The target was a heme NO-binding domain-containing protein from the TACK group of archaea, or possibly one domain of that protein. Its site combined helices bearing aromatic side chains, neighboring strands, and loops rich in charged residues.

Target sequence: MTMEADVKVGFLYKIISAIYQAIYREIGDDAWEILWKSGEILFDCIKDEVPVSKDMKLEDAISNLSRYIRATHIVRDINYIIDREKRAIEYQISFLIPLRYERREEAGPIYIFSSLFVALMNYLGYTVCKDREPRITEDNTLIERWRFKSKS

Starting design, a helical minibinder of 90 residues: MVEKLMDLFRQYIHVEEGDHERMRELFQQMKEALRQMTPEEIQEFFKRAEELHEQLVEAFENEGDKEIAQITIQAGYLMMRLRRVAKRLQ

A model of the two together, with the target as the first chain:
Amino acid sequence: MTMEADVKVGFLYKIISAIYQAIYREIGDDAWEILWKSGEILFDCIKDEVPVSKDMKLEDAISNLSRYIRATHIVRDINYIIDREKRAIEYQISFLIPLRYERREEAGPIYIFSSLFVALMNYLGYTVCKDREPRITEDNTLIERWRFKSKS
Amino acid sequence: MVEKLMDLFRQYIHVEEGDHERMRELFQQMKEALRQMTPEEIQEFFKRAEELHEQLVEAFENEGDKEIAQITIQAGYLMMRLRRVAKRLQ
């Protein structure tokens, strides 16, 4: 049985933002590419715990990742809609604190989740594109829609 | 001014990964262009940027190219950031 540490999630968001801003101060806008790669690394760290395997059905992998993230309590909520006819997936991630995103150095929390999703899709053998401009609602919900196709 | 901002937008989303100074310079120029635009011009820019994004998604569907996929990602986040900048100017 694993004991759960009591951690305030808002502080974790501030740590993530602070690390990204420190990187941004050193290398400027290039920090975005580093943050994007961090999501790939995060996926590799958690894929066995989620779980996700290469032969898993897409719907099952999306369900498992979403359940995993929800169980961490790092976000207020996470929901998804899969449109199989258009080969599209919409994620709705409700954050616990107001998001800032005008400047790249502020938006670390947003980009990490997006890069994590892209890493999952690549792992399963899909390439993805961003179907439309992402939106952030007044209640701090990030809404992103992706289209996907098989790599091969 | 809309044409100038669209040109900067196209340049930004096609910058090679690793050419980070150019991305920064282009974004600063886009912010300066937005400051000089009327609300009507800003609305027209976003309409045209959305149309370009739709064309990129259609290209992704037809070709399935990883490079086109990356361009759609850059376009989406760039529009989100520019819209926030534009909102602060109004």
């Amino acid at each position: 049985m694993t004991m759960e540490a009591d951690v305030k999630v808002g502080f974790l968001y501030k740590i993530i933002s602070a690390i990204y801003q420190a990187i941004y101060r050193e290398i400027g806008d290039d920090a975005w590419e580093i943050l994007w790669k961090s999501g790939e690394i995060l996926f590799d760290c958690i894929k066995d715990e989620v779980p996700v395997s290469k032969d898993m059905k897409l719907e099952d992998a999306i369900s498992n990742l979403s359940r995993y993230i929800r169980a961490t309590h790092i976000v207020r909520d996470i929901n998804y809609i899969i449109d199989r006819e258009k080969r599209a997936i919409e994620y709705q991630i409700s954050f616990l604190i107001p998001l800032r995103y005008e400047r790249r150095e502020e938006a670390g929390p947003i980009y990490i989740f997006s890069s994590l999703f892209v890493a999952l899709m690549n792992y399963l053998g899909y390439t993805v594109c961003k179907d439309r401009e992402p939106r952030i609602t007044e209640d701090n919900t990030l809404i992103e829609r992706w289209r996907f196709k098989s790599k091969s | 001014m809309v044409e100038k901002l669209m040109d900067l937008f196209r340049q930004y989303i096609h910058v090679e990964e690793g050419d980070h100074e150019r991305m920064r310079e282009l974004f600063q120029q886009m912010k300066e262009a937005l400051r000089q635009m009327t609300p009507e011009e800003i609305q027209e820019f976003f309409k045209r940027a959305e149309e370009l994004h739709e064309q990129l998604v259609e290209a992704f569907e037809n070709e399935g190219d990883k490079e086109i996929a990356q361009i759609t990602i850059q376009a989406g986040y760039l529009m989100m950031r520019l819209r926030r900048v534009a909102k602060r100017l109004q």

Nothing here was measured in the laboratory: structures and binding outcomes alike were computational predictions. Each variant was made from, and compared with, the best design so far, called the incumbent.

## Variant 1: N62D and G76M

The replacements N62D and G76M were together predicted to weaken binding and were not kept. Binder position 62, in helix 3, only grazed target K149 as either asparagine or aspartate. In helix 4, G76 had made slight contact with target K130, E133 and P134, whereas methionine lay against K130, R132 and E133. Nearby, binder V57 lost contact with target R147, and binder A69 with target C129. The added bulk may have disturbed a close fit, although neither replacement was tested alone.

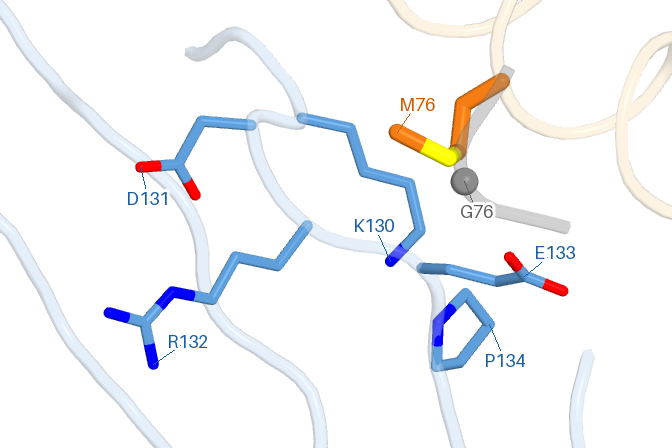
G76M beside target K130, R132, E133 and P134, with the old side chain in gray, the new one in orange and target residues in blue. Dashes in these pictures mark polar contacts in a single prediction; the description keeps to bonds found in a majority of the models.

## Variant 2: F60L

F60L came out far behind in the prediction and was dropped. From helix 3, the phenylalanine had covered target T127, V128, C129, R147 and K149. With leucine, the binder could not be placed reliably. A smaller, branched side chain probably could not span these strands as the flat ring had.

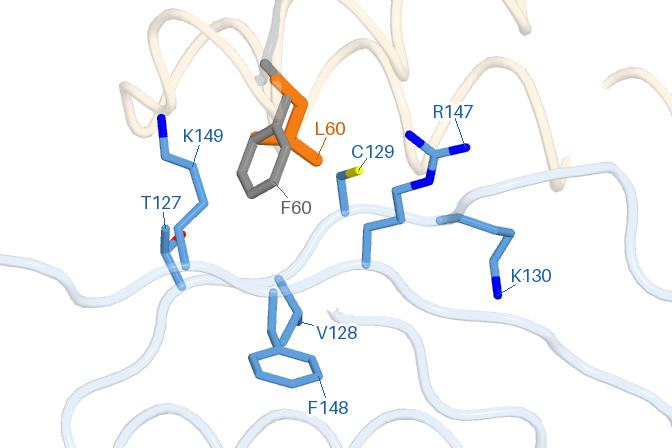
F60L laid onto the earlier design's pose, near target T127, V128, C129, R147 and K149.

## Variant 3: F60W, Y77L and R84Y

The combination of F60W, Y77L and R84Y was predicted to bind far more weakly, so the incumbent stayed. Besides F60 on the strands, it altered binder R84, which had touched target Y101 and E102, and binder Y77. That tyrosine had sat among target W32, W36, Y111, K130 and P134, hydrogen bonding to S114 and E144. Leucine offered neither ring nor hydroxyl, but with no dependable pose the loss could not be assigned to one replacement.

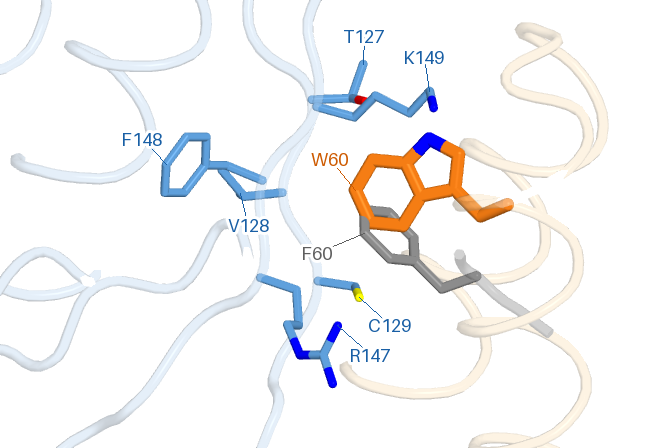
F60W with target T127, V128, C129, R147 and K149.

## Variant 4: T72E

T72E was predicted to destabilize the complex greatly and was discarded. The threonine, in helix 4, had rested on target C129 and hydrogen bonded to the backbone of K130. No trustworthy pose emerged with glutamate, which was plausibly too long and too costly to bury against a strand.

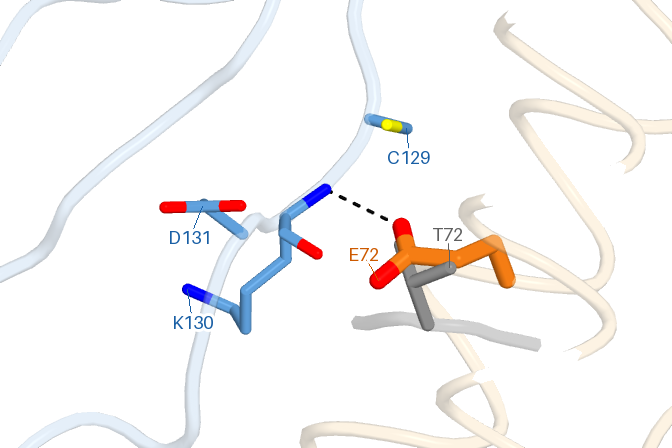
T72E with target C129, K130 and D131.

## Variant 5: V57L, E61L and R83V

With V57L, E61L and R83V, the design was far inferior by the score and was set aside. Binder V57 had touched target C129, D131 and R147. Salt bridges had joined binder E61 to target R87 and R147, and binder R83 to target E133. The hydrophobic replacements could not form those bridges, but the pose was uncertain and their separate effects remained unknown.

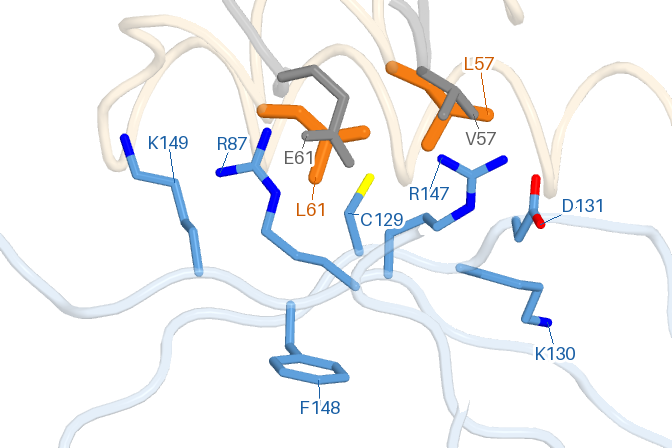
V57L and E61L with target R87, C129, D131, R147 and K149.

## Variant 6: R83N

R83N was predicted to bind more weakly and was not carried forward. Arginine had reached from helix 4 to form a salt bridge with target E133, which the shorter, neutral asparagine scarcely touched. This lone replacement suggested that the charge pair mattered.

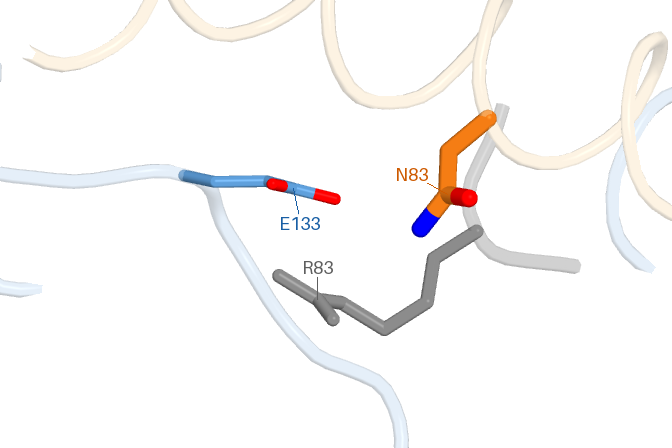
R83N with target E133.

## Variant 7: A69D, Y77F and M79I

A69D, Y77F and M79I together came out about level in the prediction, leaving the incumbent in place. Binder D69 traded alanine's contact with target C129 for contact with T127 and a salt bridge to K149. Binder F77 lay against target W36, K130 and W146 without tyrosine's hydrogen bonds, and binder I79 largely lost methionine's contact with target E133. The pose shifted, and binder R24 and K31 formed salt bridges to target D30 and D29, respectively. Gains may have offset losses, so the result did not show that the hydroxyl was dispensable.

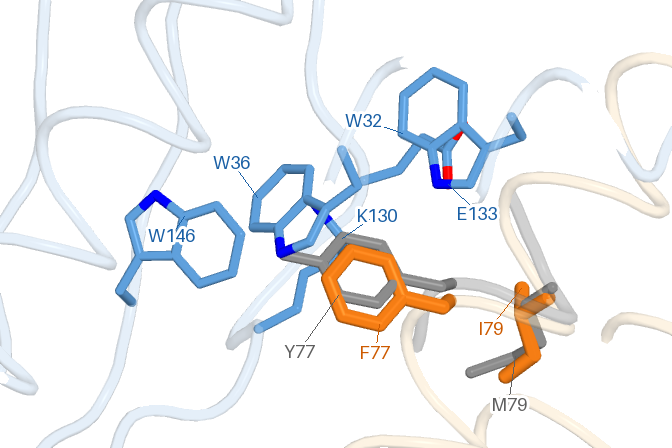
Y77F and M79I, with the old binder laid onto the new pose, near target W32, W36, K130, E133 and W146.

## Variant 8: F60Y

F60Y was predicted to weaken binding, and phenylalanine stayed. Tyrosine preserved most of the ring's packing and added hydrogen bonds to target T127 and K149, while binder Y77 lost its hydrogen bond to target S114. The new bonds may not have repaid the cost of taking a hydroxyl out of water and fitting it in.

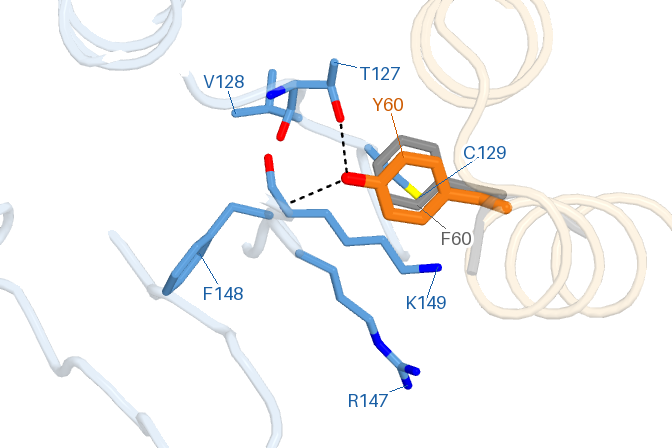
F60Y with target T127, V128, C129, R147 and K149.

## Variant 9: A33V, H53N and T72S

The variant carrying A33V, H53N and T72S was inferior by the score and was dropped. Binder position 33 had no steady target contact either way. Binder H53 had hydrogen bonded to the backbone of target K130 and leaned on R132, whereas asparagine bonded to the backbone of D131. Binder S72 retained threonine's contacts. Losing the histidine ring was a plausible cause, but it was not isolated.

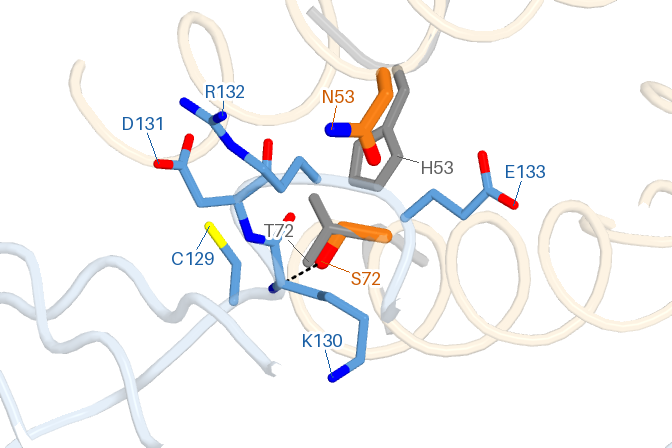
H53N and T72S with target C129, K130, D131 and R132.

## Variant 10: R24E and R83M

R24E with R83M was predicted to weaken binding sharply, and neither was kept. Binder R24, in helix 2, had lain against target D29, and binder R83 had paired with target E133. The variant had no reliable pose. Putting a negative charge near one acidic loop while removing a positive charge from another probably suited this surface poorly.

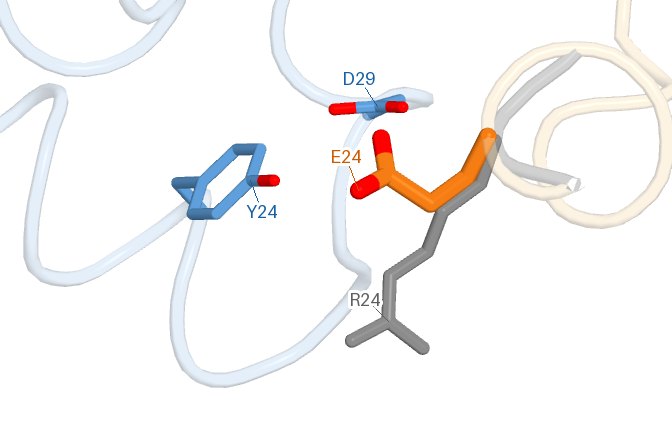
R24E laid onto the earlier design's pose, near target Y24 and D29.

## Variant 11: M23L, R24T and R81Y

M23L, R24T and R81Y were together predicted to strengthen binding, and this variant became the incumbent. Binder L23 settled against target D29, which methionine had only brushed, while binder T24 largely gave up arginine's contact there. Binder R81 had sat close to the like charge of target R104; tyrosine lay against R104 and A107 without that repulsion. Binder Y12 and H20 also gained hydrogen bonds to target D29 and D30, respectively. Either charge relief or a better seating of helix 2 could have contributed.

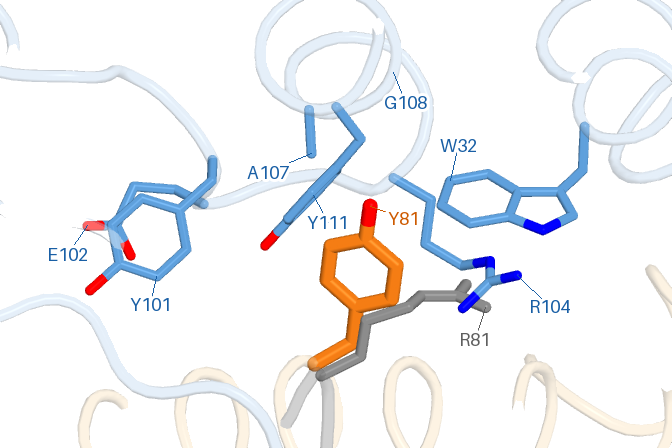
R81Y with target W32, R104, A107 and Y111.

## Variant 12: T72S

T72S on its own came out behind the new incumbent in the prediction and was discarded. Serine preserved the hydrogen bond to the backbone of target K130 but lost contact with C129. Threonine's methyl group probably improved the fit, although serine had still reached C129 in variant 9.

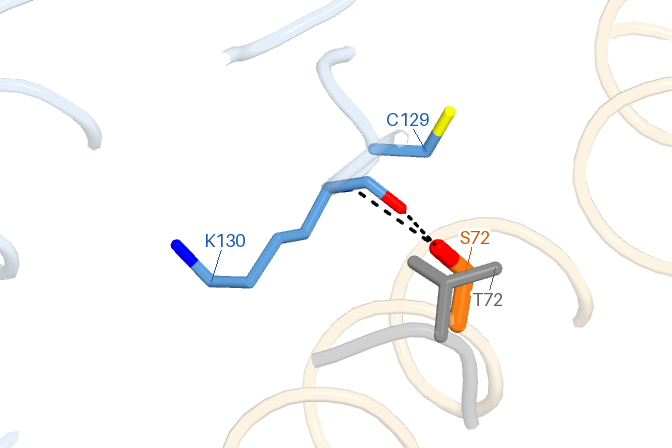
T72S with target C129 and K130.

## Variant 13: M79Q

M79Q was predicted to stabilize the complex and was carried forward. Both side chains lay against target E133 from helix 4. Binder H53 gained contact with target D131 and binder T72 with target K130, while binder Y77 lost contact with target W32. A polar amide may have been a better neighbor for the carboxylate, though no new hydrogen bond appeared.

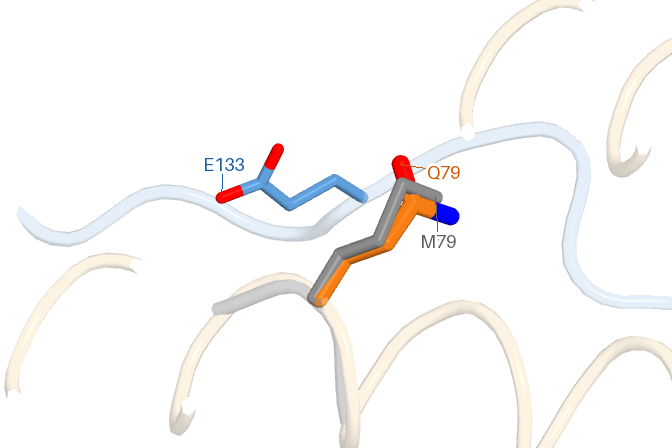
M79Q with target E133.

## Variant 14: E61M and Y81R

With E61M and Y81R, the design was predicted to bind more tightly and became the incumbent. Binder M61 gave up the salt bridge to target R147 but lay along R87, R147 and K149, keeping the backbone hydrogen bond to K149. Such basic residues have long hydrocarbon stems that can accommodate a flexible, nonpolar neighbor.

Binder Y81 had touched target R104 and A107 and hydrogen bonded to Y111. The restored arginine instead contacted target D29 and W32 and bonded to the backbone of D29, no longer crowding R104 as it had at the start. The same residue thus played a different role in a changed background, but the gain could not be divided between the replacements.

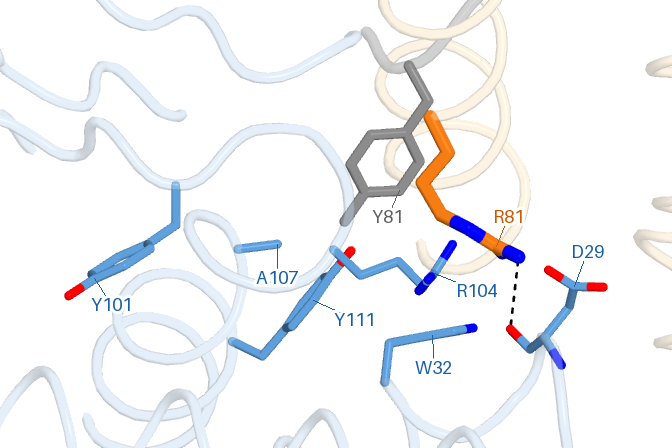
Y81R with target D29, W32, R104, A107 and Y111.

## Variant 15: Q74Y

Q74Y left predicted binding essentially unchanged, and glutamine stayed. Both residues rested on target W32 from helix 4, but tyrosine lacked the hydrogen bond to E33. Target D29 gained a hydrogen bond with binder Y12 and lost the one with binder R81. The changes appeared to balance out.

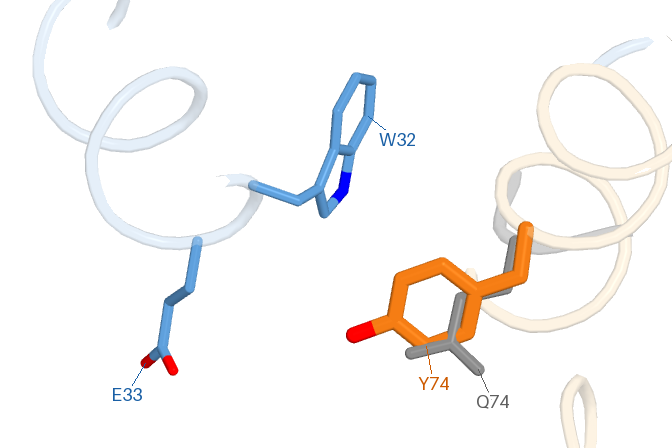
Q74Y with target W32 and E33.

## Variant 16: F60L

F60L, now made in the updated incumbent, was far inferior by the score and was dropped. Phenylalanine had still covered target T127, V128, C129 and K149, and leucine again left the pose unresolved. The gains elsewhere apparently had not lessened the need for the ring.

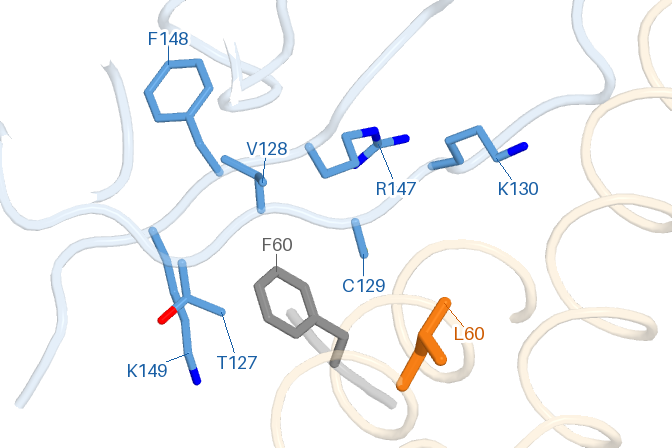
F60L with target T127, V128, C129 and K149.

## Variant 17: H20Y and I73W

H20Y with I73W came out far behind in the prediction and was not kept. Binder H20 had hydrogen bonded to target D30, whereas tyrosine lay against G28 and D29. Binder I73 had fitted among target W32, W36 and W146. Tryptophan left W32, reached target V118, C129 and K130, and bonded to the backbone of V128. Meanwhile, binder L23 and F27 lost their contacts with target D30 and D29, and binder E17 approached the like charge of target E33. The larger rings may have unseated helix 2 despite making new contacts of their own.

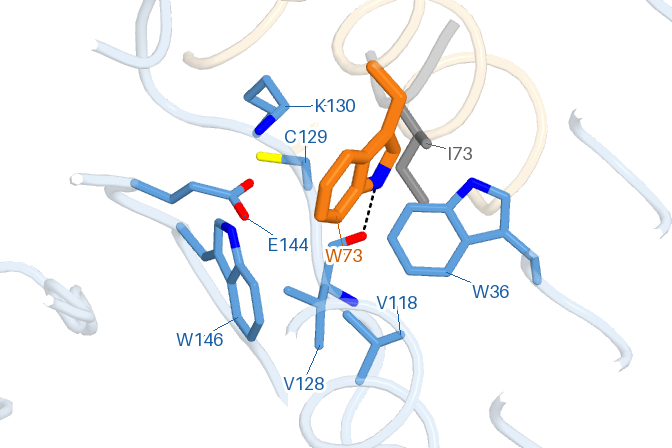
I73W with target W36, V118, V128, C129, K130 and W146.

## The resulting design

The overall best was variant 14, which was predicted to bind far more tightly than the starting design. It carried M23L, R24T, E61M and M79Q, with position 81 back at arginine.

Final sequence: MVEKLMDLFRQYIHVEEGDHERLTELFQQMKEALRQMTPEEIQEFFKRAEELHEQLVEAFMNEGDKEIAQITIQAGYLQMRLRRVAKRLQ

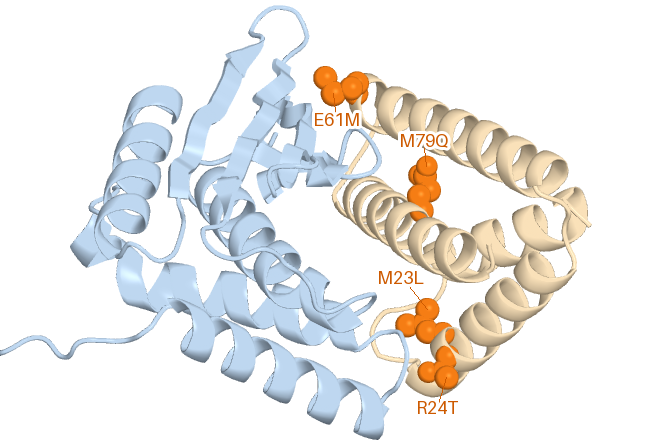
The whole final complex, with the target in pale blue, the binder in pale orange and side chains that differ from the start as orange spheres.

## What the target wanted from a binder

Along the target's strands, the predictions favored phenylalanine at binder position 60 and threonine at 72, both supported by single replacements. Binder H53, V57 and M61 extended that surface, while binder I73 and Y77 supplied a branched hydrophobic side chain and a hydrogen-bonding ring among the target's tryptophans. These positions were changed only in combinations, so their preferences were less certain.

Beside target E133, the predictions favored arginine at binder position 83 and glutamine over methionine at 79. The loop around target D29 and D30 was best served by binder H20, L23, T24 and R81, judged as a group.

The predictions disfavored leucine or tyrosine at binder position 60, serine or glutamate at 72, and loss of the charge at 83. Combinations that put larger side chains at 20, 73 or 76 also fell behind, even when those side chains made new contacts.